The binder covered a largely hydrophobic, mostly helical face of a bacterial VapC family toxin from a type II toxin-antitoxin system, along with the loops bordering that face. The structures and outcomes here all came from modelling, and experiments might tell a different story.

Target: MIILDTHTLIWFIMNDVKLSNNAKKLVVSSEAVFVSVATLWEIAIKMSIGKLSLDGDFDDLFPAQLLANELKVLPIHVDHLSQVSQLPLHHRDPFDRLIIAQGMVENMPIISRDAAFDAYPVKRIW

Starting binder, a 65-residue design with two helices: RVVITLEEFLKFVKIFKKKVKKRKNSNSGKSEEEIMDELEELEKELFDYMLSILINIAEEEKKKQ

Predicted starting complex, target first:
Amino acid sequence: MIILDTHTLIWFIMNDVKLSNNAKKLVVSSEAVFVSVATLWEIAIKMSIGKLSLDGDFDDLFPAQLLANELKVLPIHVDHLSQVSQLPLHHRDPFDRLIIAQGMVENMPIISRDAAFDAYPVKRIW
Amino acid sequence: RVVITLEEFLKFVKIFKKKVKKRKNSNSGKSEEEIMDELEELEKELFDYMLSILINIAEEEKKKQ
Repeated sequence: MIILDTHTLIWFIMNDVKLSNNAKKLVVSSEAVFVSVATLWEIAIKMSIGKLSLDGDFDDLFPAQLLANELKVLPIHVDHLSQVSQLPLHHRDPFDRLIIAQGMVENMPIISRDAAFDAYPVKRIW
Repeated sequence: RVVITLEEFLKFVKIFKKKVKKRKNSNSGKSEEEIMDELEELEKELFDYMLSILINIAEEEKKKQ
């Protein structure tokens, strides 16, 4: 079971070359690939304010993309929020901090190009 | 235990769009720099709004147990 960070999901659905071949293989071959509610939250905000532009409106695009690619939604639990409150301030992006906390609590590797995740006790794959 | 479904999350997206529209309507006569600063502030406000909702749901779920 693996979790995608926000950029990994965006690059996957856009078929962007920035997605590593290893990450692409893992998303396609893994039995359970999760996208956090935190990632959907970040994308929805950024599309709403114009910082991110994708082909389609969020409400139409993301339910379809999650279904088409067999991506599971990882809900946010109290234990995840508790873990976020205990994280050292190595990484200040609140969305990434929540994804890191989820990877720690759920014991799931995170597919991410961001080496800053390595400051935390999570497995990062790229 | 806190659980937000995709359907419930899409309702928050509608709220985000309303907040952005309200902020854009107040930007008349502002410079591009002022508009970008307000959009960054709005991004933080939307995050804080969603976080507060998740915390409130977690507290309500704890009471039911």

Each mutant was made from the best design so far, the parent, and compared with it. Replacements always refer to the binder.

## Mutant 1

The replacements were V to P at position 2, L to P at 54 and I to V at 55. V2 had touched target V78, L54 had rested on target W41, I76 and L81, and I55 had no steady contact. The set was predicted to be damaging, with no reliable binding pose. Proline at 54 may have disrupted the second helix.

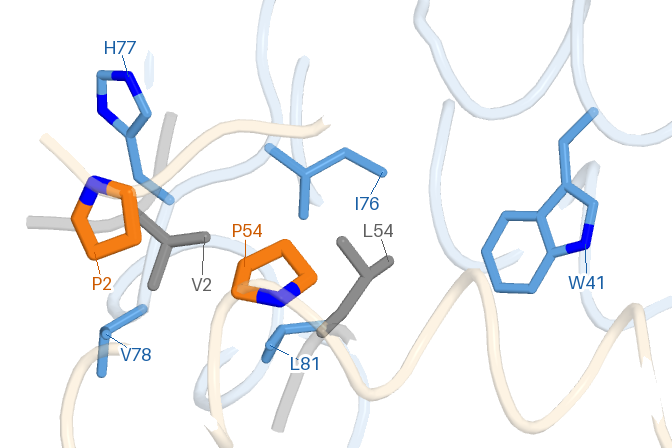
L to P at 54 and V to P at 2, overlaid on the parent's pose near target W41, I76, V78 and L81, with old side chains gray, new ones orange and target residues blue. Throughout, dashed lines are the polar contacts of just the one model drawn; the text goes by what most predictions agree on, which may be fewer bonds.

## Mutant 2

This combined L to V at position 10, F to V at 47 and A to E at 58. L10 had met target F58 and D59, F47 had covered target P94 and F95, and A58 had grazed target V78. The modelled interface deteriorated, and the binder could not be placed confidently. Valine offers less surface and suits helices poorly, which possibly contributed.

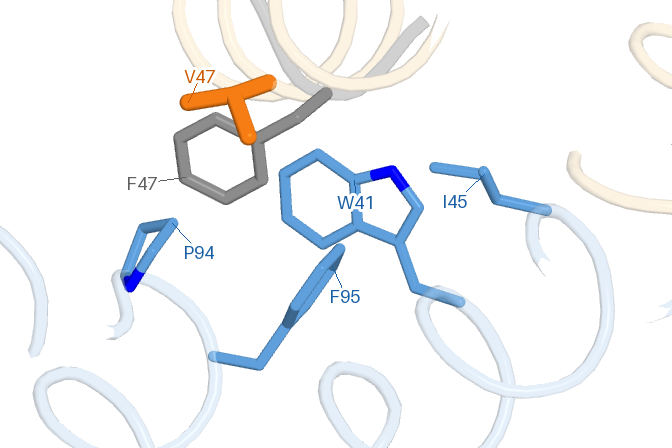
F to V at 47, overlaid on the parent's pose near target P94 and F95.

## Mutant 3

F to L at position 16 came with K to D at 24. F16 had lain against target W41, A44 and I45, while K24 had no regular partner. Binding was predicted to be weaker, and the pose became uncertain. Leucine may have covered that hydrophobic patch less well than the ring.

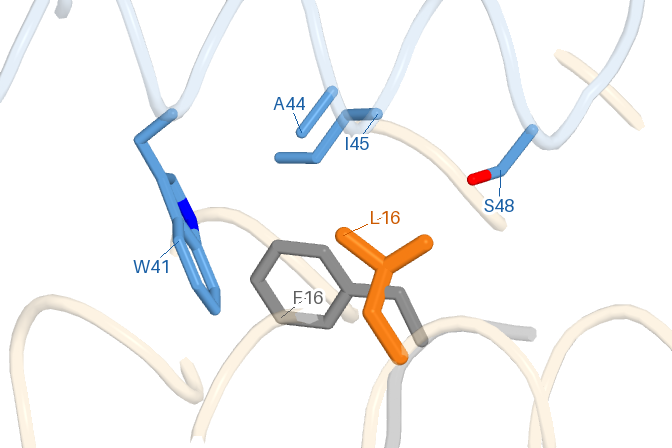
F to L at 16 beside target W41, A44 and I45.

## Mutant 4

Here the replacements were I to L at position 4, which had brushed target V37 and P75, and L to G at 46, which had touched target I45. They were predicted to be tolerated, with about no net change, so the parent stayed. L4 kept the same light contacts, and the G46 backbone hydrogen-bonded to target W41. Position 46 apparently needed no bulk.

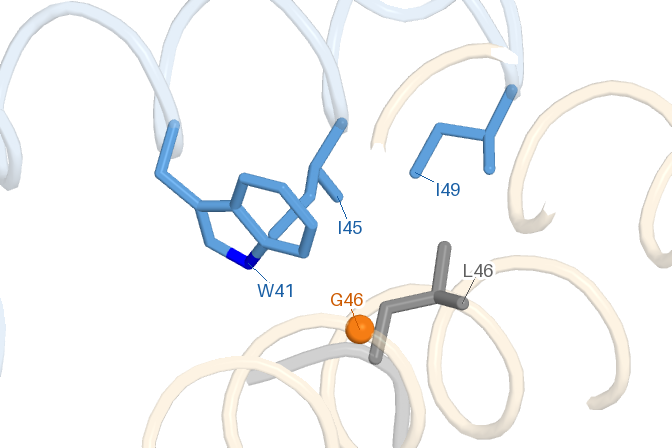
L to G at 46 near target W41 and I45.

## Mutant 5

This carried V to I at position 2, F to Y at 9, L to F at 54 and A to S at 58. F9 had nestled among target L40, W41, A44 and F58, L54 against target W41, I76 and L81, and V2 and A58 by target V78. The modelled interaction got weaker, leaving no trustworthy pose. A hydroxyl in the greasy pocket at 9 or crowding at 54 could have been responsible.

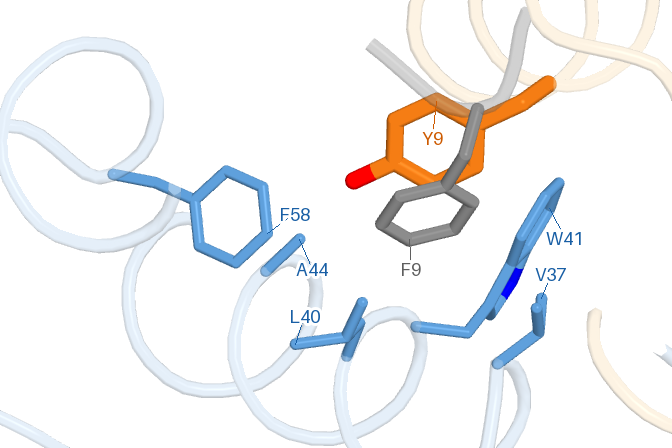
F to Y at 9 among target L40, W41, A44 and F58.

## Mutant 6

The replacements were V to F at position 2, L to V at 10, E to F at 43 and L to V at 46. V2 had touched target V78, L10 target F58 and D59, and L46 target I45. E43 had met target I45 and I49 and formed a salt bridge with target K51. The combination was expected to reduce affinity. Without a dependable pose, no single cause could be identified.

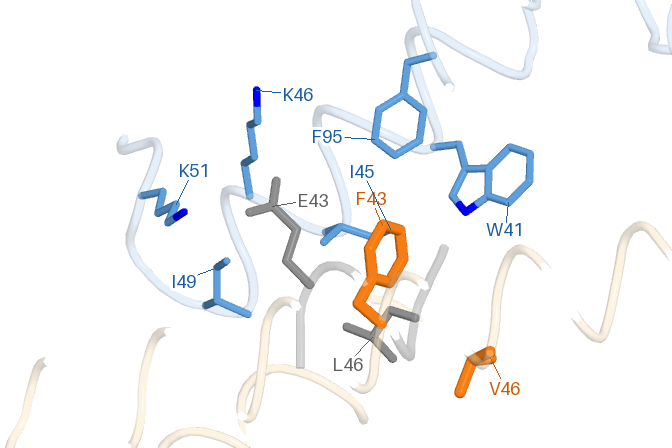
E to F at 43 and L to V at 46, overlaid on the parent's pose near target I45, I49 and K51.

## Mutant 7

V to Q at position 20 was paired with L to I at 46, where the old residues had touched target S48 and I45, respectively. This mutant was predicted to bind more weakly and lacked a convincing pose. Beta-branched side chains, valine and now isoleucine, may have fitted poorly at 46, although neither was tested alone.

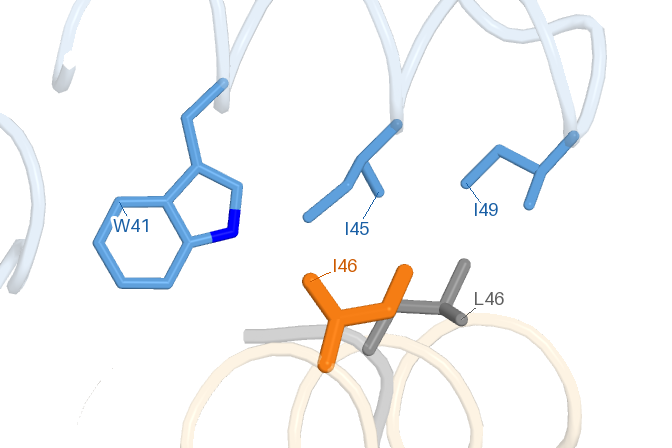
L to I at 46 near target W41 and I45, overlaid on the parent's pose.

## Mutant 8

This brought V to A at position 3, T to D at 5, L to F at 6 and F to Y at 47. V3 had touched target P75, L6 target P63 and L66, and F47 target P94 and F95, while T5 had no steady contact. The modelled interface improved, making this the parent.

F6 reached target L40, L66 and V73, Y47 stayed on target F95, and D5 skimmed target V37 and P75. The backbones of binder R1 and A3 hydrogen-bonded to those of target V78 and I76, respectively. This strand-like pairing and the larger hydrophobic group at 6 plausibly both helped.

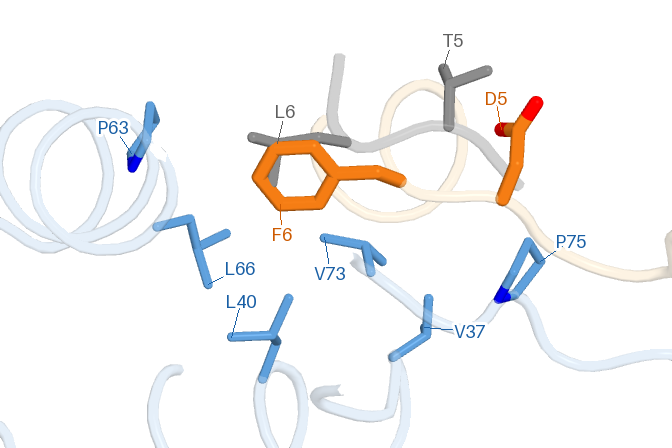
L to F at 6 and T to D at 5 near target V37, L40, L66, V73 and P75.

## Mutant 9

F to M at position 9 accompanied L to A at 46. F9 had contacted target V37, L40, W41 and F58, and L46 target I45. The pair was predicted to be advantageous and was carried forward. Both new residues kept those partners, and binder V13 gained target A44 while losing target F58. Flexible methionine and small, helix-friendly alanine may have let the helices settle more comfortably.

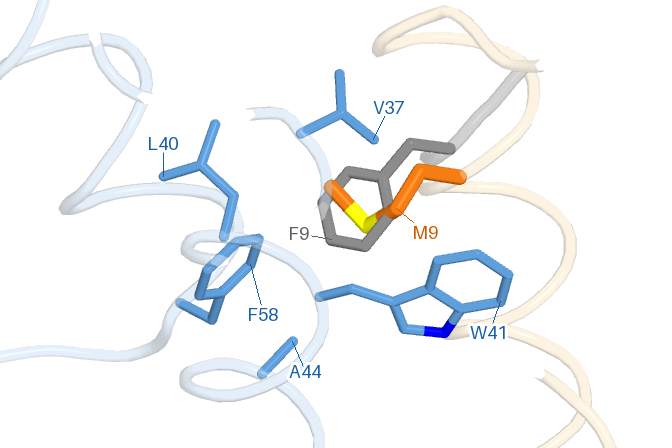
F to M at 9 among target V37, L40, W41 and F58.

## Mutant 10

The replacements were F to M at position 12, which had leaned on target W41, and A to D at 58, which had grazed target L81. Weaker binding was predicted. M12 still touched target W41, but D58 had no steady partner, and binder L54 and E61 lost target I76 and V78, respectively. A charge beside this hydrophobic patch may have loosened the helix end.

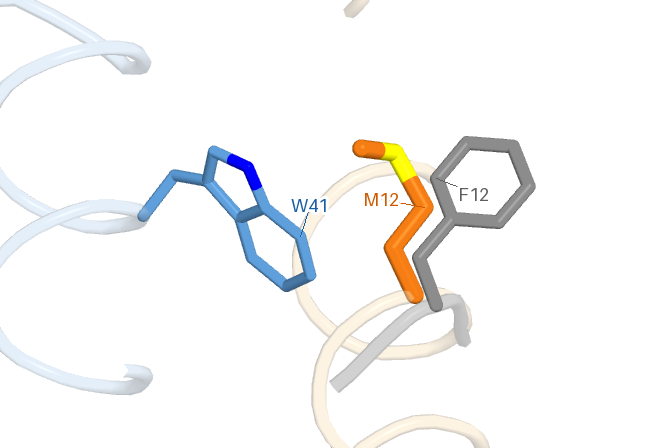
F to M at 12 beside target W41.

## Mutant 11

K to Q at position 17 came with E to Q at 45. K17 had formed salt bridges with target D57 and D59, whereas E45 had no consistent contact. The modelled interaction got stronger, and this became the parent. Q17 only brushed target S48, F58 and D59, and Q45 stayed clear. The contacts did not explain the gain, but those salt bridges were evidently dispensable.

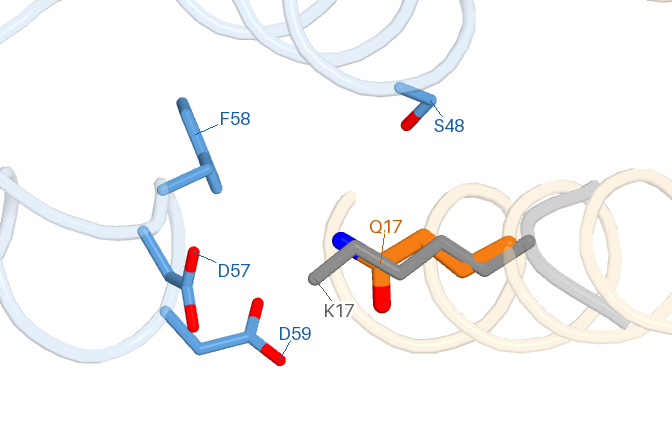
K to Q at 17 near target S48, D57, F58 and D59.

## Mutant 12

This combined F to L at position 12 with F to Y at 16. F12 had touched target W41, and F16 target I45, S48 and I49. The modelled interface deteriorated. L12 kept its partner, but Y16 lost target I49, perhaps because a hydroxyl suited that nonpolar spot poorly.

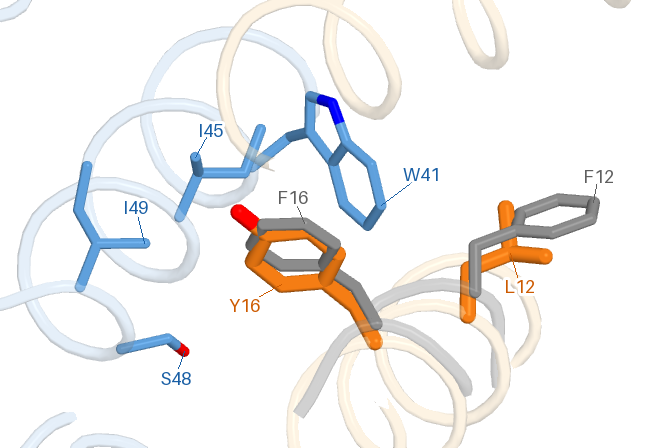
F to Y at 16 and F to L at 12 near target W41, I45, S48 and I49.

## Mutant 13

R to S at position 1 was paired with E to N at 43. R1 had bonded through its backbone to target V78, and E43 had touched target I49 and salt-bridged to target K51. These were expected to reduce affinity sharply. S1 kept the backbone bond and N43 still met target I49, while binder E40 took over the salt bridge. The contacts hardly explained so large a drop, though asparagine is a poor helix former.

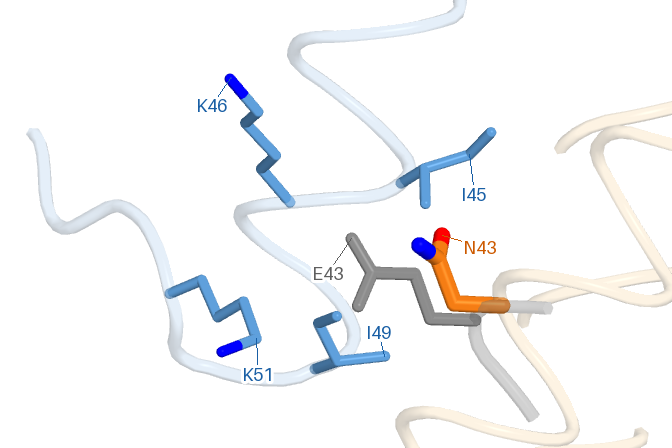
E to N at 43 near target I49 and K51.

## Mutant 14

Here F to L at position 12, on target W41, joined Q to L at 17, which had lightly touched target S48, F58 and D59. The mutant was predicted to bind much more weakly. L12 held its contact and L17 settled against target I45 and S48, while binder F16 lost target S48 and I49. The new leucine at 17 may have displaced that ring.

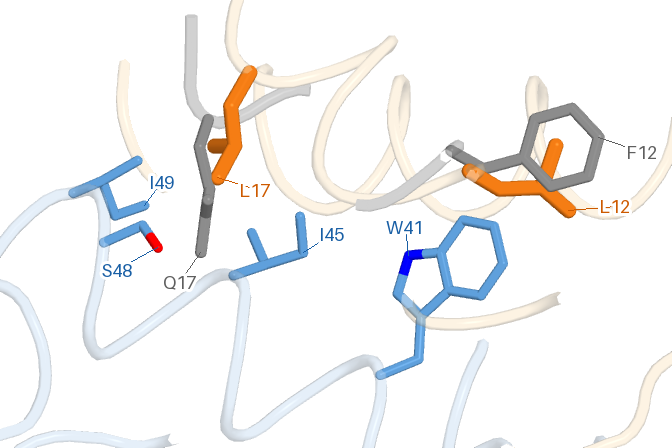
Q to L at 17 and F to L at 12 near target W41, I45, S48 and I49, with the parent overlaid on the new pose.

## Mutant 15

The replacements were V to L at position 2, which had lain on target P75 and H77, and F to S at 12, which had met target W41. The modelled interaction got far weaker. L2 retained only target P75. S12 still touched target W41, but a small polar residue probably covered the tryptophan poorly.

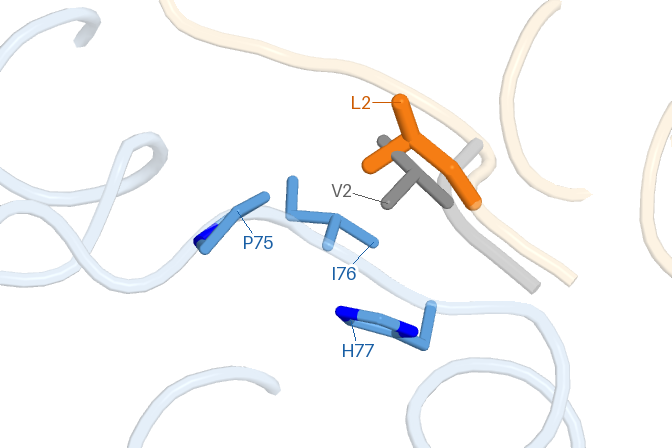
V to L at 2 near target P75 and H77.

## Mutant 16

V to Y at position 2 came with L to Y at 39. V2 had contacted target P75 and H77, and L39 target I49. This was predicted to be severely damaging. Y39 kept its partner, but Y2 only skimmed target I76, H77 and V78, and the backbone bonds from binder R1 and A3 disappeared. The bulky ring possibly pried the N-terminal segment away.

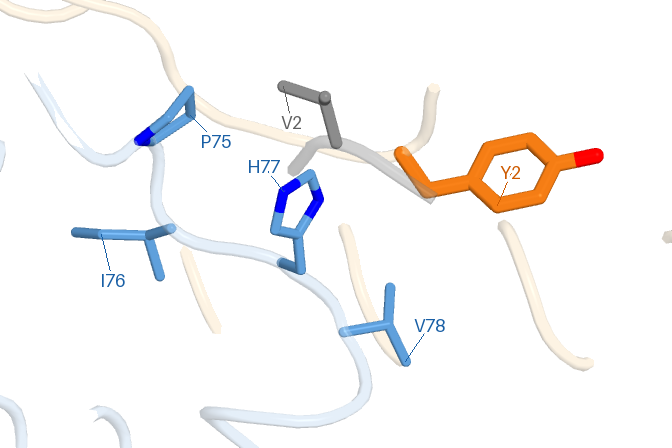
V to Y at 2 near target P75, I76, H77 and V78.

## Mutant 17

This carried F to L at position 12, E to D at 40 and E to A at 43. F12 had touched target W41, E40 had grazed target K51, and E43 had met target I49 and salt-bridged to target K51. The set was expected to enhance affinity and became the parent.

L12 stayed on target W41, D40 picked up the salt bridge, and A43 lightly touched target I45 and I49. Alanine may have supported the helix while aspartate supplied the charge. Since L12 also appeared in mutants 12 and 14, their predicted losses more likely came from Y16 and L17.

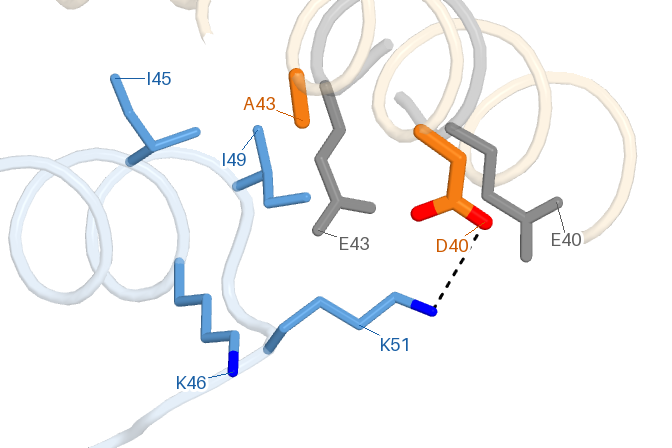
E to A at 43 and E to D at 40 near target I45, I49 and K51.

## Mutant 18

The replacements were V to G at position 2, M to Q at 36, Y to F at 47 and K to A at 63. V2 had touched target P75, M36 target K51, and Y47 target E42, I45 and F95, while K63 had no steady contact. The modelled interface deteriorated. F47 added target W41 and Q36 hydrogen-bonded to the target I49 backbone, but G2 barely reached target V78, and binder R1 and A3 lost their backbone bonds. Glycine may have left that segment too flexible.

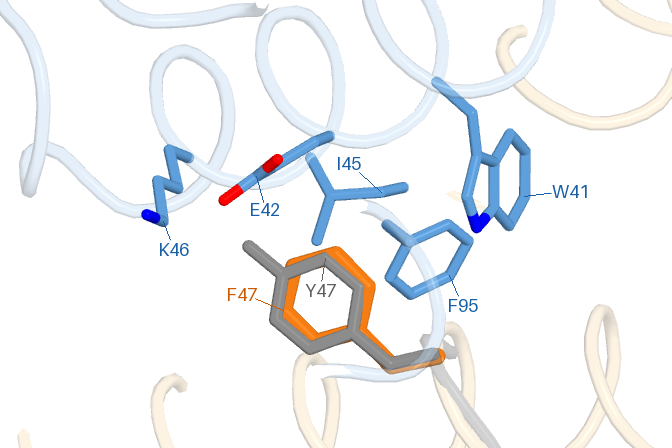
Y to F at 47 near target W41, E42, I45 and F95.

## What this target wants

The best design was mutant 17, which included the replacements from mutants 8, 9 and 11. It had a confident modelled interface and was predicted to bind far more tightly than the start.

Final binder: RVAIDFEEMLKLVKIFQKKVKKRKNSNSGKSEEEIMDELDELAKQAYDYMLSILINIAEEEKKKQ

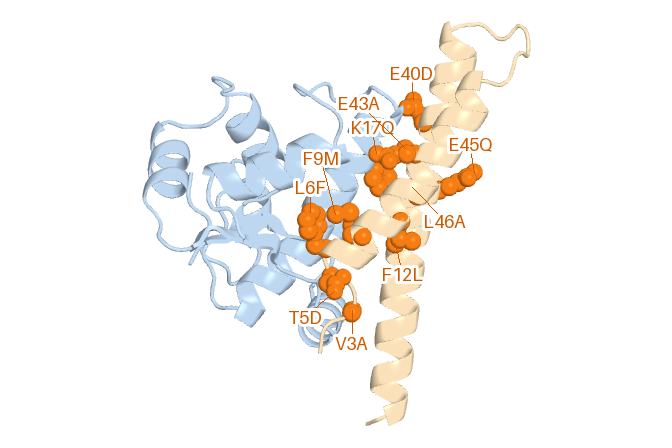
The final complex, with the target pale blue, the binder pale orange and side chains that differ from the start shown as orange spheres.

Because replacements came in groups, individual preferences remained inferences. The predictions favored hydrophobic cover around target W41, supplied by binder M9, L12, V13 and M50, with a small residue at 46. They favored aromatic rings at binder 6, against target L40, L66 and V73, at 16, against target I45 and I49, and at 47, against target F95. Binder L54 and A58 suited the nonpolar patch at target L81.

At the edges, the predictions favored N-terminal backbone pairing with target I76 and V78, with valine kept at binder 2. They also favored glutamine at 17, alanine at 43 and an aspartate at 40 facing target K51. They disfavored designs carrying proline in the second helix, tyrosine at 9 or 16, serine at 12, leucine at 17, asparagine at 43, beta-branched residues at 46 or an acidic residue at 58.